# Minibinder variants against L-rhamnose mutarotase

The target is L-rhamnose mutarotase from Alphaproteobacteria.

Target sequence: MSQRVCLALDLVDDQELISAYEKWHRVGNVPVEIVKSIADFGVENMEIFRAGNRMFMIMDVADNFSENVKAEADSKNPHVQKWGELMKKFQQPIPAAGPDGTWFPMENIYRLTDHIAYYKDKS

Starting binder sequence: RTQLEGFVAIYAEVYRRLRANRPGSPTYDRAADILEELTEVMIVDSGDAGRVRELIARARREQ

The two are predicted to dock like this:
Amino acid sequence: MSQRVCLALDLVDDQELISAYEKWHRVGNVPVEIVKSIADFGVENMEIFRAGNRMFMIMDVADNFSENVKAEADSKNPHVQKWGELMKKFQQPIPAAGPDGTWFPMENIYRLTDHIAYYKDKS
Amino acid sequence: RTQLEGFVAIYAEVYRRLRANRPGSPTYDRAADILEELTEVMIVDSGDAGRVRELIARARREQ
Repeated sequence: MSQRVCLALDLVDDQELISAYEKWHRVGNVPVEIVKSIADFGVENMEIFRAGNRMFMIMDVADNFSENVKAEADSKNPHVQKWGELMKKFQQPIPAAGPDGTWFPMENIYRLTDHIAYYKDKS
Repeated sequence: RTQLEGFVAIYAEVYRRLRANRPGSPTYDRAADILEELTEVMIVDSGDAGRVRELIARARREQ
């Protein structure tokens, strides 16, 4: 059974840079070592959506996924480090993350199925 | 097309942006930073700084 992790991040609000950022995330333009760094460490799928300069990432992670294990591996992976430095030139933190922030965790505030279950239990 | 060819195409796009802006402007400075970091990505990805320098030089001449 996988878990969902949801994160937010902004892009620098410049249409040409936003366009370039999207192009670099097209299939074939991301270094294979970046794809491996994600896929080999328990991330089963990852999607990034954009509205204006606001981005949303959703990940499906395996039950055995460990943020600490992935973070340690990334710290020793020059492909990850250099790609991350490049990506930061296009990105900016959302206000909640502070000035040094990156992808920032989002809190779930509503789940319809919990509400449905509550009302079924009251019947 | 190969991974490196894709990076060179993106490099050329950002290089055109660099040339279209005044040196010292925020837009110029950001483009310059991107070109520097993209070069490092290309070197790490390929393992061949000499080849990367040659491809970059060609891309710059063609703009």

All structures and binding outcomes here are computational estimates, and none has been measured.

## p.Gln3Phe, p.Arg30Val and p.Glu37Asn

Q: In the starting binder, Gln3 hydrogen-bonds to the target backbone at Gly28, Val30 and Val32, Arg30 does so at target Lys89, and Glu37 touches target Leu86 and Lys89. What follows from replacing them with Phe, Val and Asn?

A: Predicted binding is reduced, so the start remains the parent sequence. No reliable complex emerges. Lost hydrogen bonds may be responsible, though no replacement can be singled out.

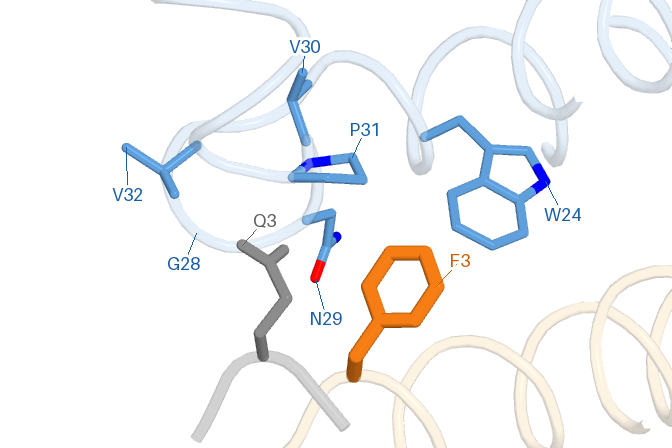
Binder p.Gln3Phe beside target Gly28 through Val32, with the old side chain gray, the new one orange and target residues blue. These views use one predicted model apiece and draw its polar contacts as dashes; some don't hold up in repeat predictions, and the text doesn't count them.

## p.Glu40Gln

Q: Binder Glu40, in helix 2, rests against target Lys82. Does removing its charge matter?

A: The replacement is predicted to be neutral and is not kept. Gln40 still touches that lysine, suggesting the charge contributes little.

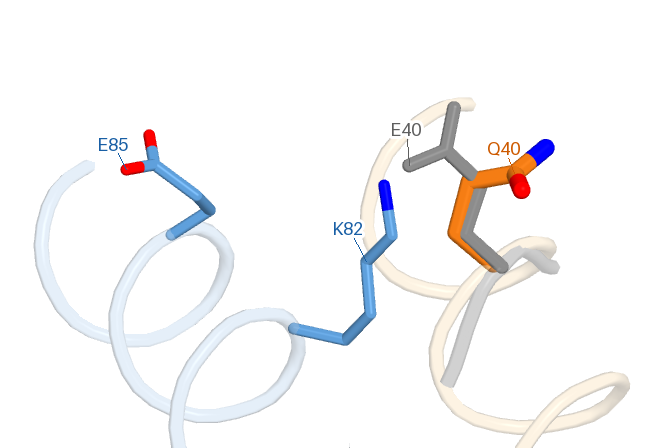
Binder p.Glu40Gln with target Lys82 and Glu85.

## p.Phe7Trp, p.Arg30Lys and p.Glu37Phe

Q: Binder Phe7 touches target Pro31, Arg30 reaches target Val12, Leu17 and Lys89, and Glu37 lies near the like-charged target Glu85. How do Trp, Lys and Phe fare?

A: This mutant is predicted to bind worse and is dropped. Its placement is uncertain. Any relief of charge repulsion is apparently outweighed, perhaps by the added aromatic bulk.

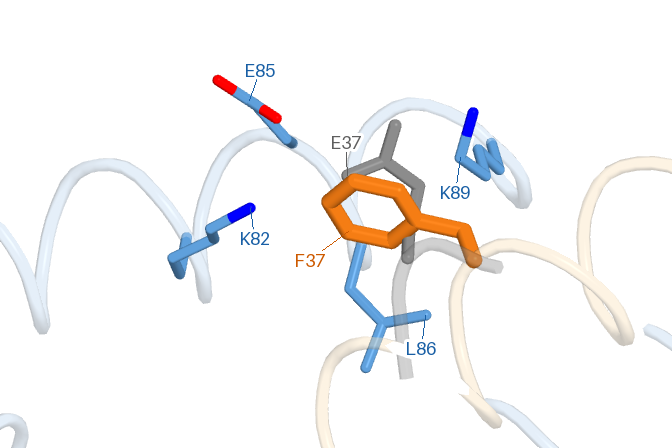
Binder p.Glu37Phe with target Lys82, Glu85, Leu86 and Lys89.

## p.Arg1Gln, p.Phe7Leu and p.Ile34Trp

Q: Binder Arg1 has no stable target contact, Phe7 meets target Pro31, and Ile34 sits against target Lys89 and Phe90. What do Gln, Leu and Trp do there?

A: Together they are predicted to be deleterious, and the parent sequence stands. No dependable binding mode is found. Tryptophan might crowd position 34, but its effect is not isolated.

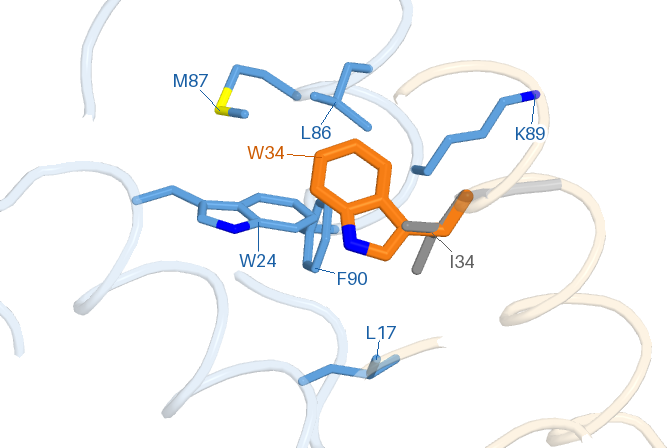
Binder p.Ile34Trp, overlaid on the parent sequence's pose, with target Leu17, Trp24, Lys89 and Phe90.

## p.Arg30Met, p.Asp33Glu and p.Val44Asn

Q: Along binder helix 2, Arg30 and Asp33 contact target Lys89, while Val44 touches target His79. What if they become Met, Glu and Asn?

A: A weaker binder is expected, so none is retained. The new contacts are unresolved. Methionine cannot reproduce arginine's side-chain hydrogen bonding, and asparagine is more polar than valine; either could contribute.

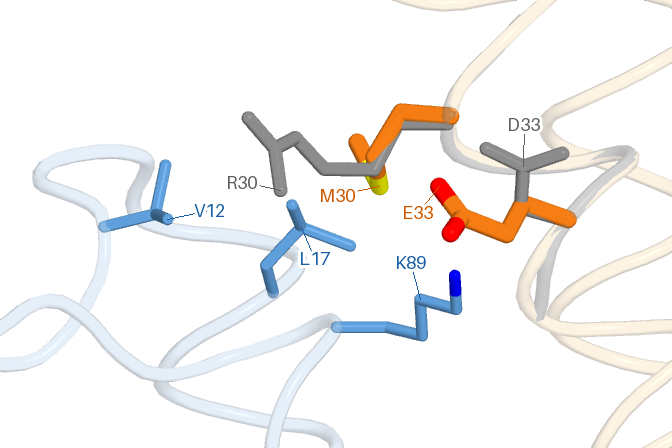
Binder p.Arg30Met and p.Asp33Glu, overlaid on the parent sequence's pose, with target Val12, Leu17 and Lys89.

## p.Phe7Thr

Q: In helix 1, binder Phe7 lies against target Pro31. How does threonine compare?

A: Predicted binding is reduced, and Phe7 stays. The mutant cannot be placed reliably. A short, branched side chain probably fails to reach the surface that the ring covers.

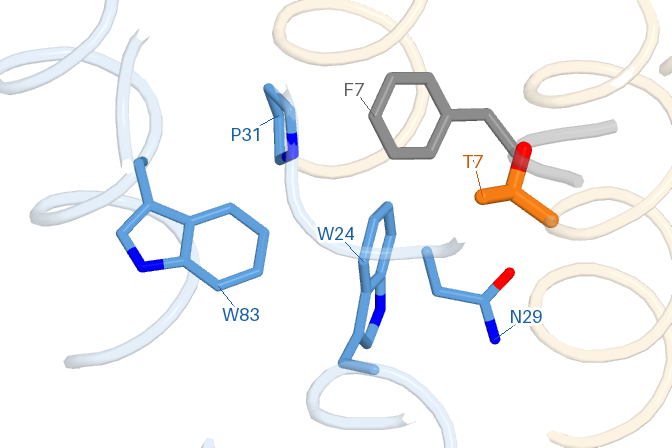
Binder p.Phe7Thr with target Trp24, Asn29, Pro31 and Trp83.

## p.Arg30Pro

Q: Binder Arg30 leans on target Val12 and Leu17 and hydrogen-bonds to the backbone of target Lys89. What does proline do here?

A: It is predicted to be deleterious and is discarded. No convincing complex is modelled. Proline can distort a helix, but mutants containing Val30, Lys30 or Met30 also fall behind, hinting that arginine's own contacts matter.

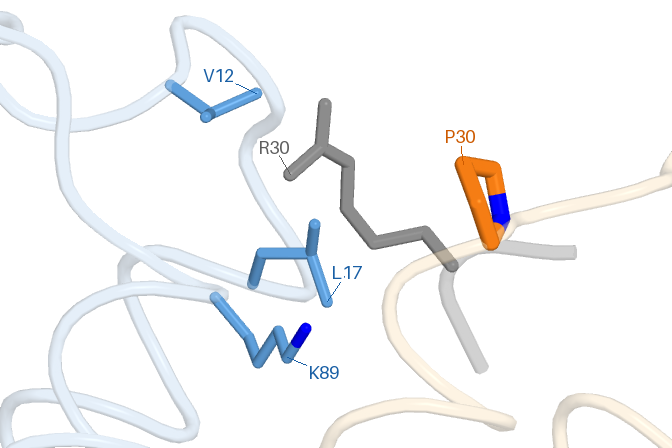
Binder p.Arg30Pro, overlaid on the parent sequence's pose, with target Val12, Leu17 and Lys89.

## p.Ile34Leu

Q: Binder Ile34 contacts target Lys89 and Phe90. What happens with its isomer, leucine?

A: The mutant is predicted to bind worse, so Ile34 remains. Its bound position is unclear. Since size and hydrophobicity hardly change, the site seems sensitive to where the side chain branches.

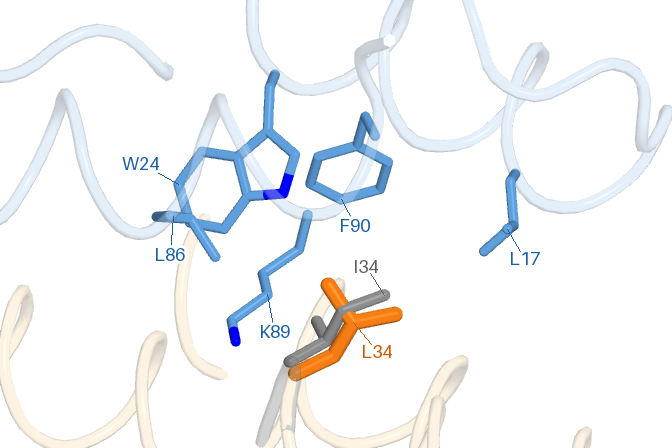
Binder p.Ile34Leu with target Leu17, Lys89 and Phe90.

## p.Val41Asp

Q: Binder Val41, in helix 2, nestles among target Lys82, Trp83 and Leu86. How does aspartate fare?

A: Predicted binding is reduced, and valine is kept. No trustworthy arrangement emerges. Stripping water from a carboxylate beside nonpolar residues likely costs more than the nearby lysine could repay.

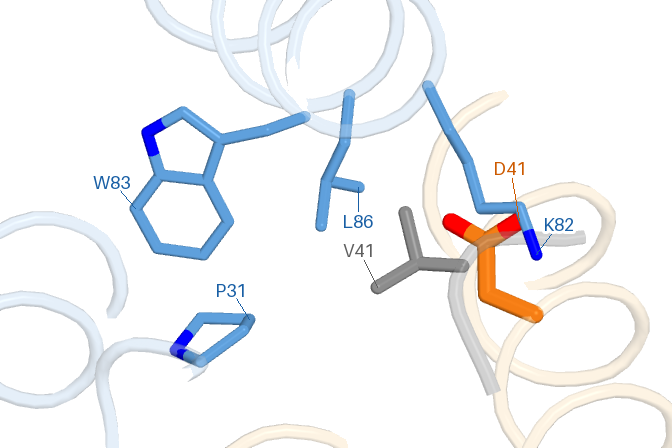
Binder p.Val41Asp with target Pro31, Lys82, Trp83 and Leu86.

## p.Gly6Tyr

Q: Binder Gly6, in helix 1, only grazes target Asn29. What comes of adding tyrosine's side chain?

A: This mutant is expected to be a weaker binder and is set aside. Its contacts cannot be assigned, but the rigid ring may crowd the target loop.

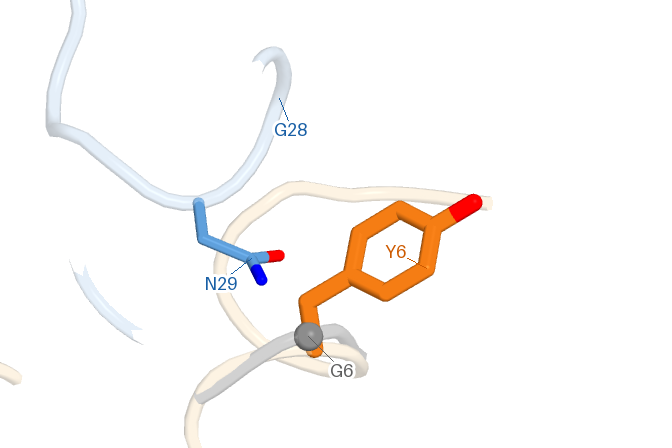
Binder p.Gly6Tyr with target Gly28 and Asn29.

## p.Leu38Gln

Q: Binder Leu38, in helix 2, presses against target Trp24 and Leu86. What is the effect of polar glutamine?

A: Predicted binding is greatly improved, and this mutant becomes the parent sequence. Gln38 preserves that packing and adds a hydrogen bond to target Trp24. Tryptophan is largely nonpolar but carries a ring NH, and satisfying it plausibly explains the gain. Elsewhere, binder Ile10 and Glu13 now touch target Ala20, and Glu13 hydrogen-bonds to target Ser19.

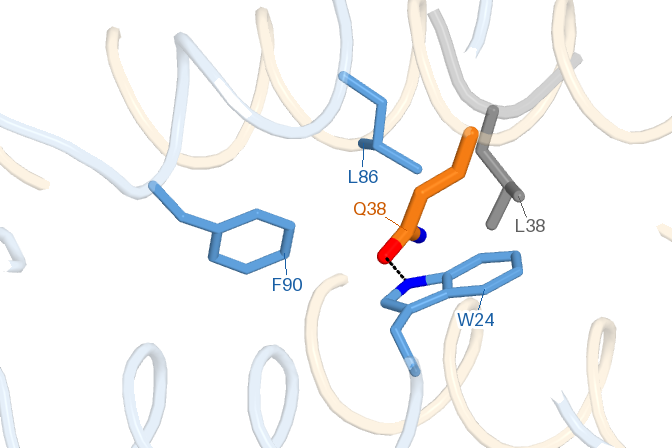
Binder p.Leu38Gln with target Trp24, Leu86 and Phe90.

## p.Ile10Phe, p.Gln38Met and p.Leu55Ala

Q: Binder Ile10 touches target Ala20, Lys23, Trp24 and Asn29. Binder Gln38 hydrogen-bonds to target Trp24, and binder Leu55, in helix 3, has no lasting target contact. What if they become Phe, Met and Ala?

A: The mutant is predicted to bind far worse and is not adopted. Met38 keeps the packing but loses the hydrogen bond, while binder positions 10 and 13 lose contact with target Ala20. These losses likely matter, although the replacements' separate shares are unknown.

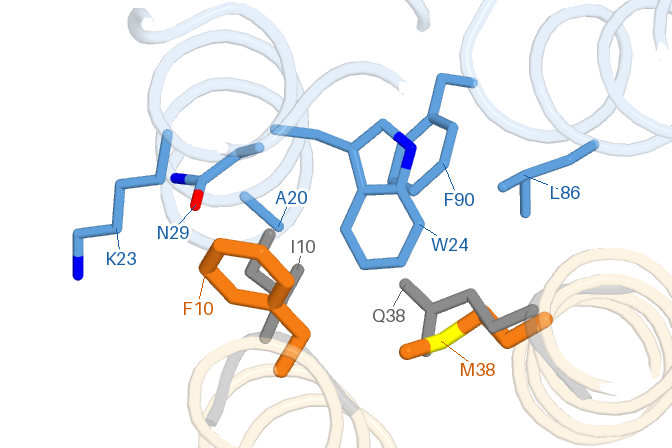
Binder p.Ile10Phe and p.Gln38Met with target Ala20, Lys23, Trp24 and Leu86.

## p.Arg17His

Q: Binder Arg17, in helix 1, forms salt bridges with target Asp14 and Glu16. How does histidine compare?

A: It is predicted to be beneficial and joins the parent sequence. His17 hydrogen-bonds to target Asp14 and fits against target Asp14, Glu16 and Leu17; binder Gln3 also gains packing with target Gly28. A compact ring may serve better than flexible salt bridges that compete with water.

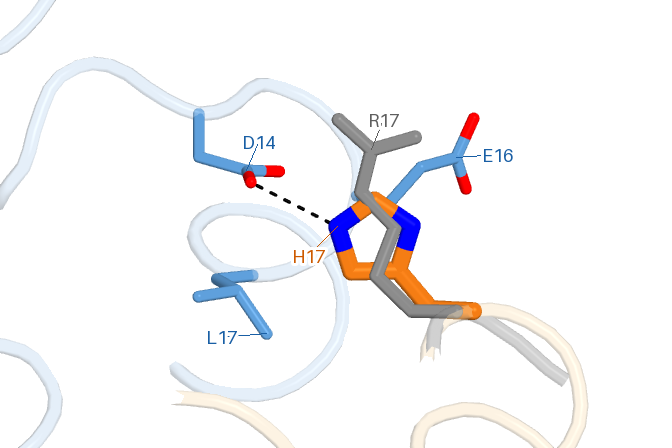
Binder p.Arg17His with target Asp14, Glu16 and Leu17.

## p.Gly6Glu, p.Phe7His and p.Asp45Lys

Q: Binder Gly6 skims target Asn29, Phe7 now contacts target Trp24, Asn29 and Pro31, and binder Asp45 touches target Pro31. What do Glu, His and Lys bring?

A: Predicted binding is improved, and all three are carried forward. Glu6 settles against target Asn29, His7 hydrogen-bonds to that residue's backbone while still touching target Trp24, and Lys45 adds a salt bridge to target Glu33. Binder Val44 gains target Pro78, binder Gln3 shifts its packing to target Asn29, and binder Ile10 leaves it. Better polar pairing is a likely cause, but the credit belongs to the set.

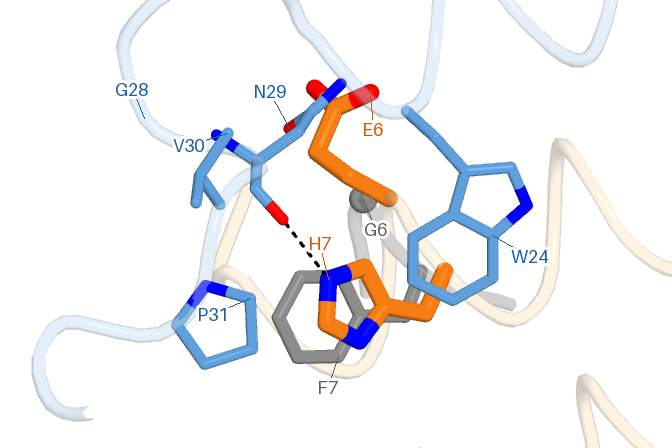
Binder p.Phe7His and p.Gly6Glu with target Trp24, Asn29 and Pro31.

## p.Glu6Gln

Q: Binder Glu6 rests on target Asn29. Does uncharged glutamine behave differently?

A: Predicted binding is essentially unchanged, so Glu6 stays. Gln6 only brushes the asparagine, suggesting that neither the charge nor this packing is crucial.

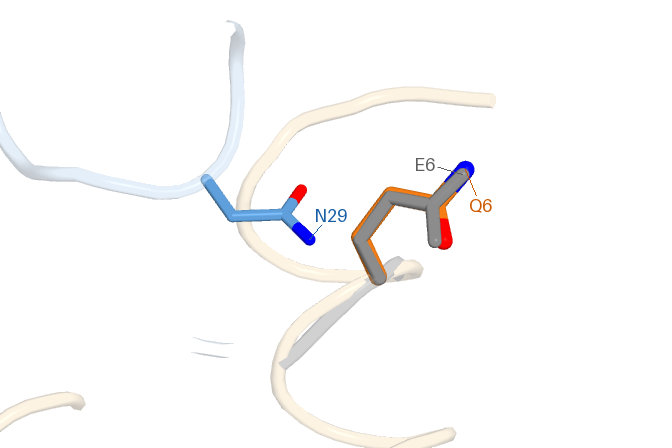
Binder p.Glu6Gln with target Asn29.

## p.Glu40Tyr

Q: Binder Glu40 now forms a salt bridge with target Lys82. What happens with tyrosine?

A: The replacement is predicted to be neutral and is left out. Tyr40 lies against the lysine without the salt bridge. As with glutamine, simple contact appears sufficient.

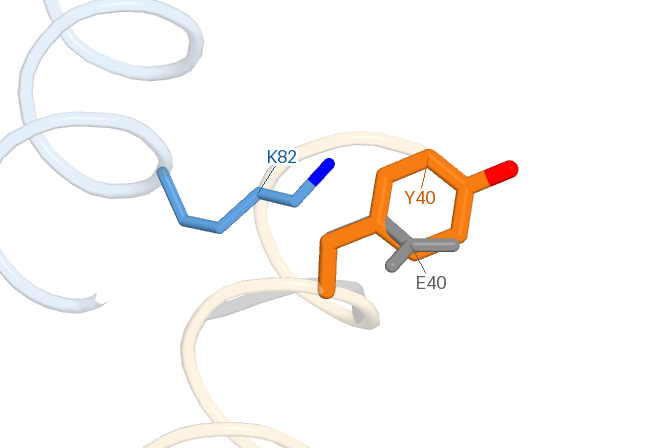
Binder p.Glu40Tyr with target Lys82.

## The design with p.Gly6Glu, p.Phe7His, p.Arg17His, p.Leu38Gln and p.Asp45Lys

The best design in the series has a confidently modelled interface and is predicted to bind far better than the start.

Final sequence: RTQLEEHVAIYAEVYRHLRANRPGSPTYDRAADILEEQTEVMIVKSGDAGRVRELIARARREQ

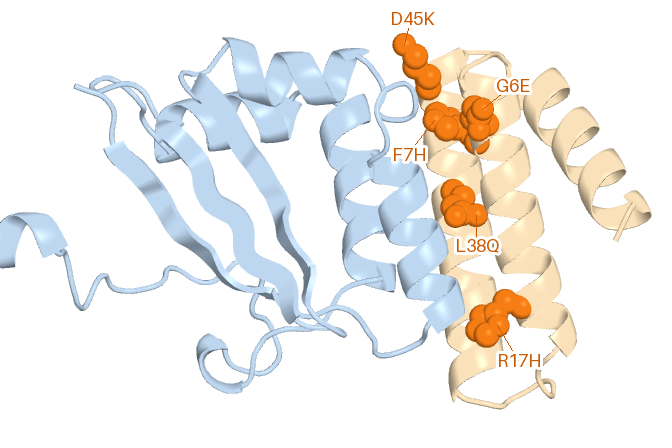
The whole final complex, with the target pale blue, the binder pale orange and side chains differing from the start as orange spheres.

## What this target wants from a binder

The predictions most clearly favor glutamine at binder position 38, where it both covers target Trp24 and hydrogen-bonds to it. Around it, they favor branched nonpolar binder residues: Ile34, Val41 and, less certainly, Ile10.

Farther out, they favor binder His17 beside target Asp14, and binder Glu6, His7 and Lys45 as a group. Binder Gln3 and Arg30, which bond to the target backbone, seem worth keeping, though most of that evidence comes from combined replacements. Binder position 40 tolerates Glu, Gln or Tyr, and position 6 accepts Glu or Gln.

In the binder, the predictions disfavor Tyr6, Thr7, Pro30, Asp41 and even the conservative Leu34, along with a nonpolar residue at position 38 that gives up the hydrogen bond to target Trp24.